An aspartate sits on a helix of thymidine kinase, its negative charge one turn from the oily side chain of an isoleucine. This mixed surface is the target site for a 90-residue minibinder.

The target sequence: MGNGLYYYYGSMSSGKSTSLLQTAFNYKEKGYEVLIYTSALDDRYGVGKVTSRIGIDADAIIIPKDNITVLNDAKISMISNQIKAIFVDECQFLSAEQVDILGSIVDEYDISVFCYGIRTDFESNLFSGSKRLFEISDKIEELRNICQCGKKAIMNARLVDSTEQVLIGGNDVYQSMCRKCYRNYLNKKA

The starting binder: GEEERKALFARVEAYRDELREQVAKLIAKVRANPSLSEEEKRAKIRAYEFVLKNIEIILDALAKGKLSLEETIEYYEHVKEHFEYLLKAQ

Structure prediction before any mutation:
Amino acid sequence: MGNGLYYYYGSMSSGKSTSLLQTAFNYKEKGYEVLIYTSALDDRYGVGKVTSRIGIDADAIIIPKDNITVLNDAKISMISNQIKAIFVDECQFLSAEQVDILGSIVDEYDISVFCYGIRTDFESNLFSGSKRLFEISDKIEELRNICQCGKKAIMNARLVDSTEQVLIGGNDVYQSMCRKCYRNYLNKKA
Amino acid sequence: GEEERKALFARVEAYRDELREQVAKLIAKVRANPSLSEEEKRAKIRAYEFVLKNIEIILDALAKGKLSLEETIEYYEHVKEHFEYLLKAQ
């Protein structure tokens, strides 16, 4: 598989961050350098870390909401010719413009950019970053997870009363579900 | 020309020296801030260090002839915008 823009999506707890960290480790094990980013919800939020559910983490550079200067700076890092891959966690929060800049980095520097995130919000609508990544990625791969009923989980149900598209939380706020269980949950909650 | 290249290098170099001083002070303030978790401190420091690394890459690439004057100006402005953003996010 050649260099490209790759989009890995999955429901909550589908192992996205673990997959990111494993691939980043494989590059580093070969002696390459990588850049690891995480997309922020707003300018005031972010700890700059990618954390897996297995307890392994890595420091990351925060991409602020709608900010393009952080990603344009990544082009400067490519001049050194030692960076071979870029990883972006929480890619659903990217704007279309930010995704386009990542695509241009692939084209201009012939490296791989791996984006990891969820696909849809709690109302089953696409996030902006997810939409753009579906539109322009060279490869799109689903990281599968299992609903409590045993079927494939593809939805993220919000377990608390909030109507905001974005609410940060883990298993206490969200649960991944198949479409049927998701629909049943919404009907019972109504 | 060569006069423009020398002037640009000197301008970027002066900014790099100023940036080193400002970043050192910001890092000290971050480390001393009791309102920040250790994770928040590391994230802020990493962002400052990233900006410093990139201004050094620009200078090295310009000195080696890897960047045009136009590219150098563009990248230099990106670093300035990024650092200004980091200052506002304090």

Nothing here is measured in a laboratory: every structure is computed, and every effect is judged from how a prediction model rates the interface.

At the start, the binder presents its second and third helices. Its Phe50, Asn54 and His82 surround that aspartate, target Asp73, while its Ile57, Ile58 and Tyr75 meet the isoleucine, target Ile76. Each round makes one substitution in the incumbent, the best design so far, and is judged against it.

What does reversing a charge with p.Arg42Asp do? Binder Arg42, on the second helix, lies close to target Lys49, another positive residue. Predicted binding is much weaker, and the starting design stays. The variant cannot be placed on the target with confidence. Relieving a repulsion should help, so the contacts do not explain this result.

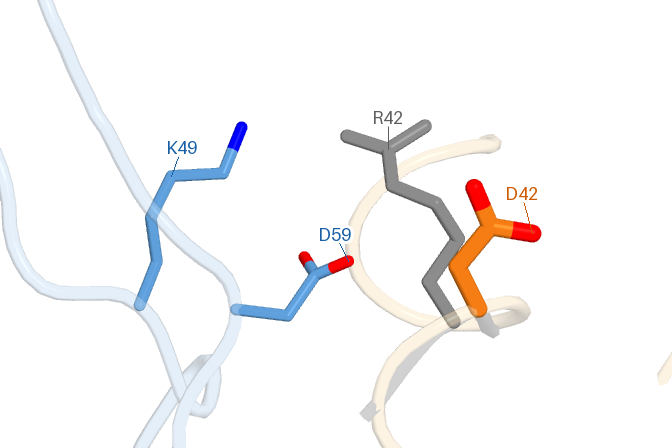
The p.Arg42Asp variant is laid onto the earlier design's pose, with the old side chain gray, the new one orange, and target Lys49 and Asp59 blue. In every panel, a dashed line is a polar contact in that particular model; some don't hold up in repeat predictions, and the text doesn't count them.

How does the third helix respond to p.Val79Pro? Binder Val79 only grazes target Asp73 and Ile76. The variant is a much better predicted binder and becomes the incumbent. Pro79 rests against Asp73, and binder Asn54, His78 and Tyr85 gain packing with target Ser77, Ile76 and Tyr45, respectively. Binder Ile57 and Leu67 lose contact with target Ile76 and Ile79, and binder Tyr75 loses its hydrogen bond to target Tyr109. Proline often bends a helix, and these scattered changes suggest that it reseats the binder.

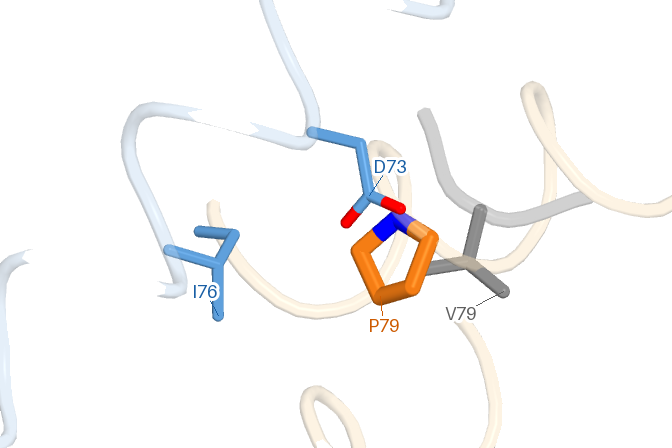
The p.Val79Pro substitution is shown with target Asp73 and Ile76.

What follows from p.Asn54Met, on the second helix? Binder Asn54 hydrogen-bonds to the backbone and side chain of target Asp73 and to Ser77, and lies against Ile76 and Ser77. Predicted binding is far weaker, so asparagine stays. No reliable pose emerges. Methionine is longer and cannot reproduce the amide's hydrogen bonds, which probably matters here.

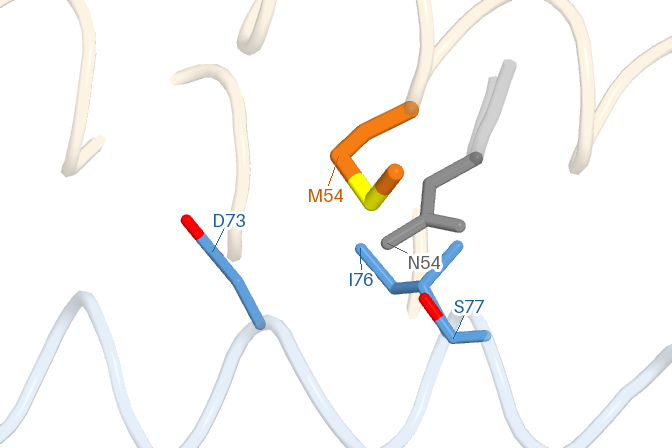
Target Asp73, Ile76 and Ser77 are drawn around p.Asn54Met.

And p.Asn54Leu, which puts a side chain of similar size in place of the same hydrogen-bonding amide? This too gives a much poorer predicted binder and is dropped. Leu54 touches target Asp73 and Ile76 but makes no hydrogen bonds. Among other gains and losses, binder Phe50 leaves target Leu35 and Asp73. Filling the space is apparently not enough without the polar group.

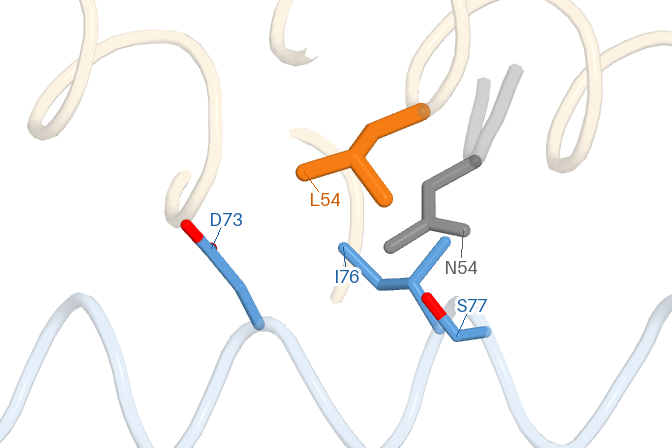
The p.Asn54Leu substitution appears beside target Asp73, Ile76 and Ser77.

What is the effect of p.Arg46Leu? Binder Arg46, on the second helix, lies against Asp59 in a target loop and forms a salt bridge with it. Predicted binding is weaker, and the incumbent stands. Leu46 still touches Asp59, but has no charge to pair with it, so the missing salt bridge is the likely cost.

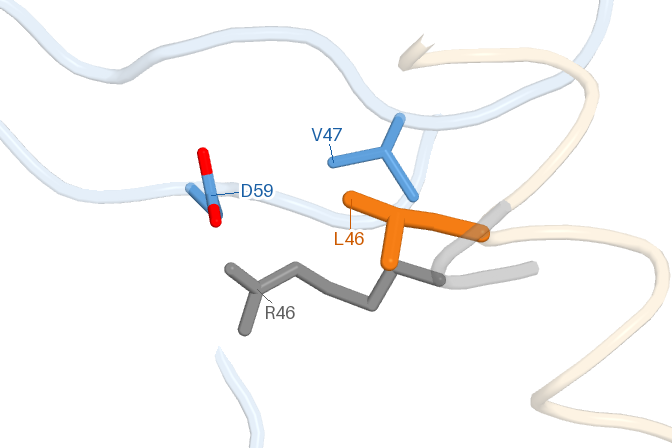
The p.Arg46Leu substitution is shown with target Val47 and Asp59.

How does p.Glu40Tyr fare, earlier in that helix? Binder Glu40 sits against target Val47. The result is a far poorer predicted binder, and glutamate is kept. The model finds no dependable placement. An aromatic ring might seem a reasonable neighbour for valine, and the old contact does not account for the loss.

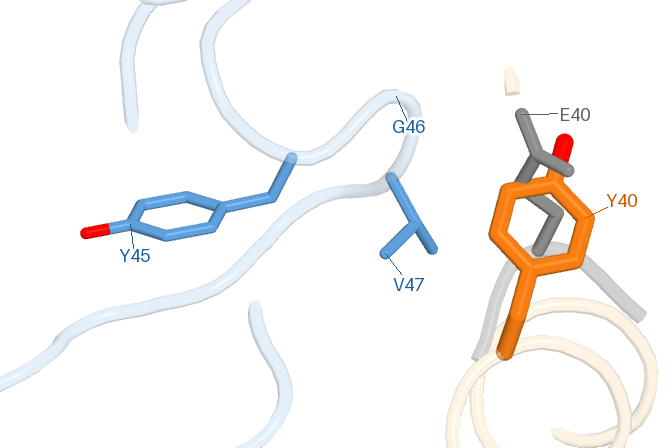
Target Tyr45, Gly46 and Val47 accompany p.Glu40Tyr.

What happens with a polar ring, through p.Asn54His? Binder Asn54 still bonds to target Asp73 and Ser77 beside Ile76. Predicted binding is much weaker, and the substitution is discarded. The pose is uncertain. Histidine can form hydrogen bonds, but its bulkier ring probably cannot put them where asparagine does.

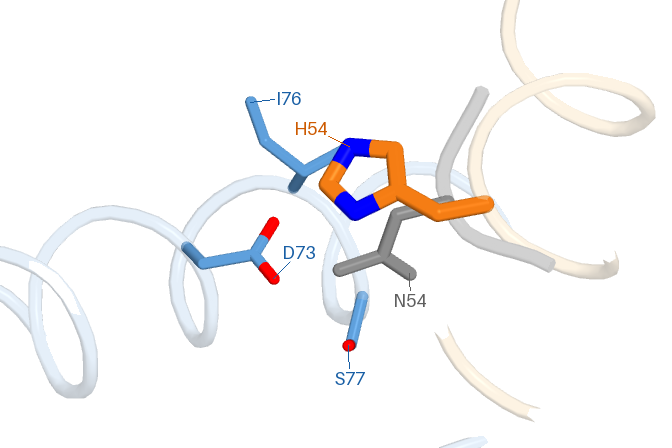
The p.Asn54His variant is laid onto the earlier design's pose, with target Asp73, Ile76 and Ser77.

What comes of enlarging a side chain with p.Ala43Tyr? Binder Ala43, on the second helix, touches target Val47. Predicted binding is stronger, and Tyr43 joins Pro79 in the incumbent. The tyrosine contacts Ile62 on a target strand instead. Its ring plausibly covers hydrophobic surface that a methyl group cannot reach.

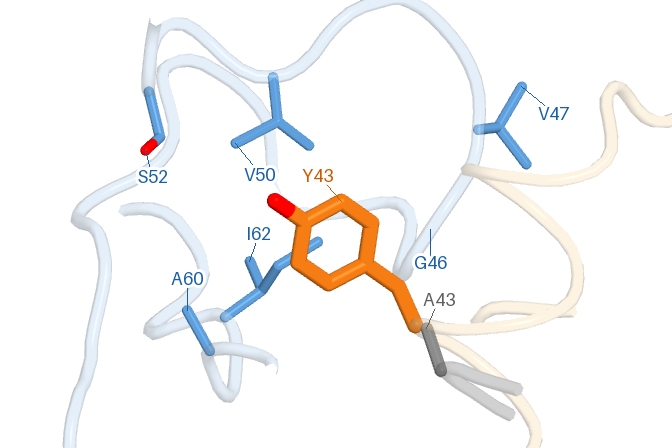
The p.Ala43Tyr substitution is shown among target Gly46, Val47, Val50, Ser52, Ala60 and Ile62.

How does p.Asn54Gln, the same amide on a longer arm, compare? In this incumbent, binder Asn54 hydrogen-bonds to target Asp73 and Ser77 and nestles against Asp73 and Ile76. The variant is a much poorer predicted binder and is set aside. It yields no trustworthy pose, which suggests that reach matters as well as chemistry.

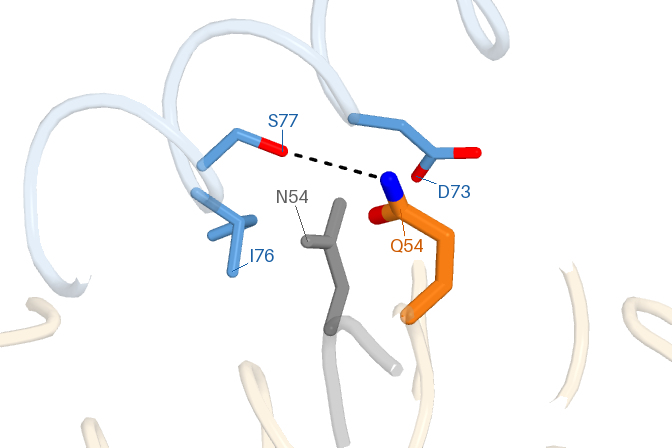
Target Asp73, Ile76 and Ser77 are drawn with p.Asn54Gln.

What does removing a hydroxyl with p.Tyr75Phe do? Binder Tyr75, on the third helix, covers target Ile76 and Ile79. Predicted binding is essentially unchanged, and the incumbent keeps tyrosine. Phe75 covers the same isoleucines, so the ring seems to supply what this hydrophobic patch needs.

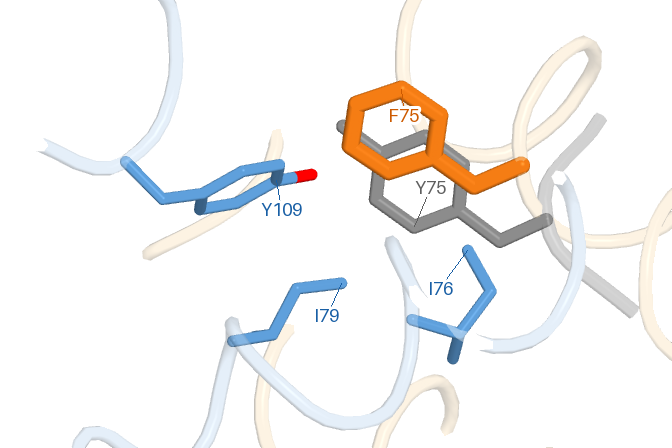
The p.Tyr75Phe substitution appears with target Ile76, Ile79 and Tyr109.

What about a small hydrophobic residue, through p.Glu40Val? Binder Glu40 now only brushes target Val47. Predicted binding is far weaker, so the incumbent is retained. The variant has no convincing placement. So faint a contact cannot explain the drop, although glutamate's charge or its support of the helix may contribute.

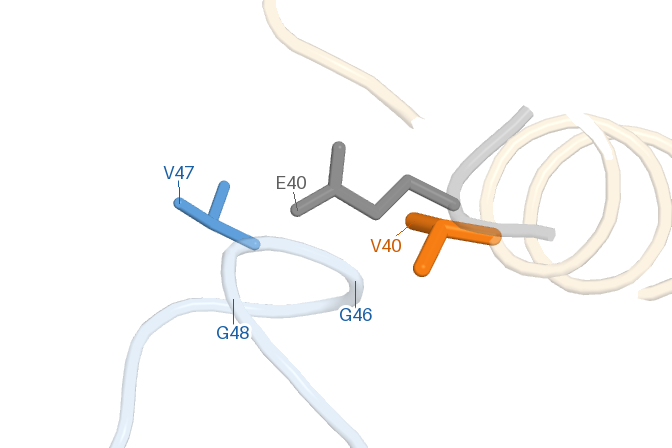
The p.Glu40Val variant is overlaid on the earlier design's pose, near target Gly46, Val47 and Gly48.

How does p.His82Lys, on the third helix, turn out? Binder His82 touches target Val70 and Asp73 and hydrogen-bonds to the aspartate. Lysine makes a much poorer predicted binder and is not kept. No clear pose is found. Although lysine could pair with Asp73, its flexible chain may be a poor substitute for a compact ring that packs and bonds at once.

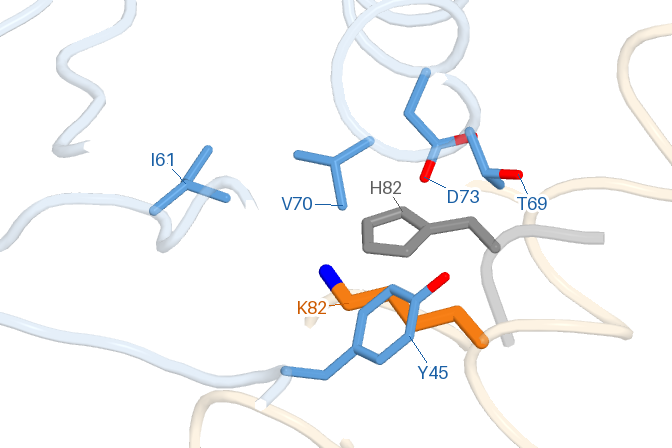
The p.His82Lys substitution is shown with target Tyr45, Ile61, Thr69, Val70 and Asp73.

What does trading a ring for an acid, p.Tyr43Glu, bring? Binder Tyr43 rests on target Ile62. Predicted binding is much weaker, and tyrosine remains. Glu43 instead meets target Gly46, Val47 and Gly48, with a hydrogen bond between its backbone and that of Val47, while binder Arg46 loses its packing against target Asp59. The new contacts apparently do not make up for the ring on Ile62.

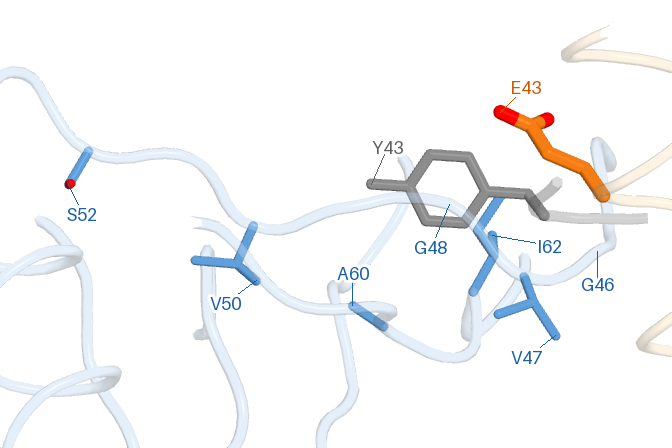
Target Gly46, Val47, Gly48, Val50, Ser52, Ala60 and Ile62 are drawn around p.Tyr43Glu.

How does p.Glu40Tyr behave now that the binder carries Tyr43? Binder Glu40 has just its glancing contact with target Val47. Once again the variant is a far poorer predicted binder and is dropped. Its position on the target is unresolved, and the contacts still offer no reason.

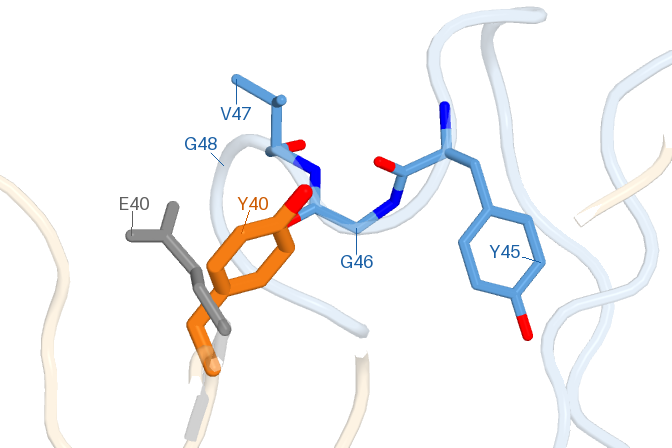
The p.Glu40Tyr variant is laid onto the earlier design's pose, with target Tyr45, Gly46, Val47 and Gly48.

What results from p.His78Met, on the third helix? Binder His78 lies against target Asn72 and Ile76. This is a better predicted binder, and Met78 is carried forward with Tyr43 and Pro79. Methionine keeps the same partners, while binder Pro79 loses its contact with target Asp73. A flexible, nonpolar chain probably fits Ile76 better than a polar ring does.

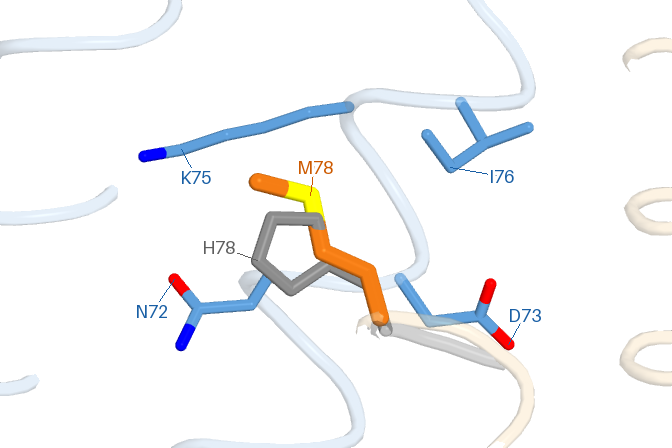
The p.His78Met substitution appears beside target Asn72, Asp73, Lys75 and Ile76.

What does p.Asn54Gln do with Met78 in place? Binder Asn54 hydrogen-bonds to the backbone and side chain of target Asp73 and to Ser77, and touches Asp73 and Ile76. Predicted binding is weaker, a smaller loss than glutamine causes in the earlier round, and asparagine stays. Gln54 reproduces all these contacts, but binder Phe50 loses Asp73, while binder Leu67 and Tyr75 regain contact with target Ile79 and Tyr109. Making room for the longer arm may shift the surrounding interface.

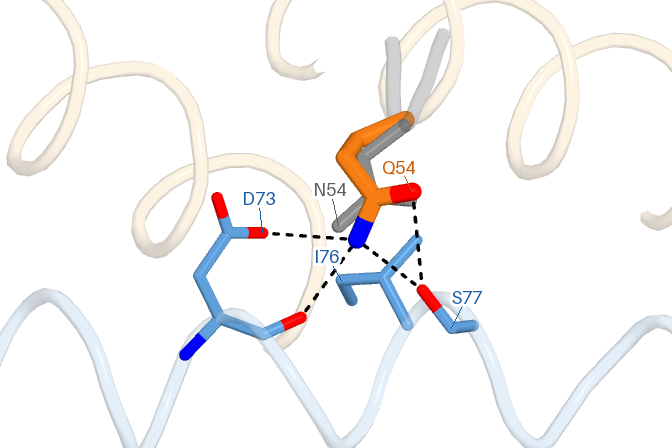
The p.Asn54Gln substitution is shown with target Asp73, Ile76 and Ser77.

The best design overall carries p.Ala43Tyr, p.His78Met and p.Val79Pro. Its predicted binding is much stronger than that of the starting design, and its interface is modelled with confidence.

The final binder: GEEERKALFARVEAYRDELREQVAKLIAKVRANPSLSEEEKRYKIRAYEFVLKNIEIILDALAKGKLSLEETIEYYEMPKEHFEYLLKAQ

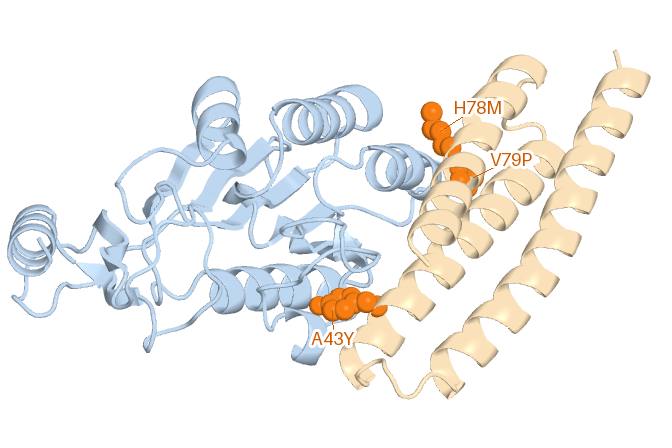
The whole final complex is shown with the target pale blue, the binder pale orange, and side chains that differ from the start as orange spheres.

The predictions favor a binder that meets target Asp73 with closely fitted polar groups. Binder position 54 calls for asparagine, bonding to Asp73 and Ser77: methionine, leucine, histidine and glutamine all weaken predicted binding. Binder His82 also bonds to Asp73 and is preferred to lysine.

Around this centre, they favor hydrophobic cover. Binder Ile57, Ile58, Met78 and an aromatic ring at position 75 share the patch formed by target Ile76 and Ile79. Binder Phe50 spans target Leu35, Ile61, Asp73 and Ala74, though it, Ile57 and Ile58 are untested. Binder Tyr43 covers target Gly55, Ala60 and Ile62 and hydrogen-bonds to the Gly55 backbone. Proline is favored at binder position 79, probably for its effect on helix shape.

At the acidic edge, the predictions prefer binder Arg46 to leucine opposite target Asp59, and the untested binder Lys53 makes a similar salt bridge with target Glu33. They argue against acids at binder positions 42 and 43, and against tyrosine or valine in place of binder Glu40, even though that residue has little contact with the target.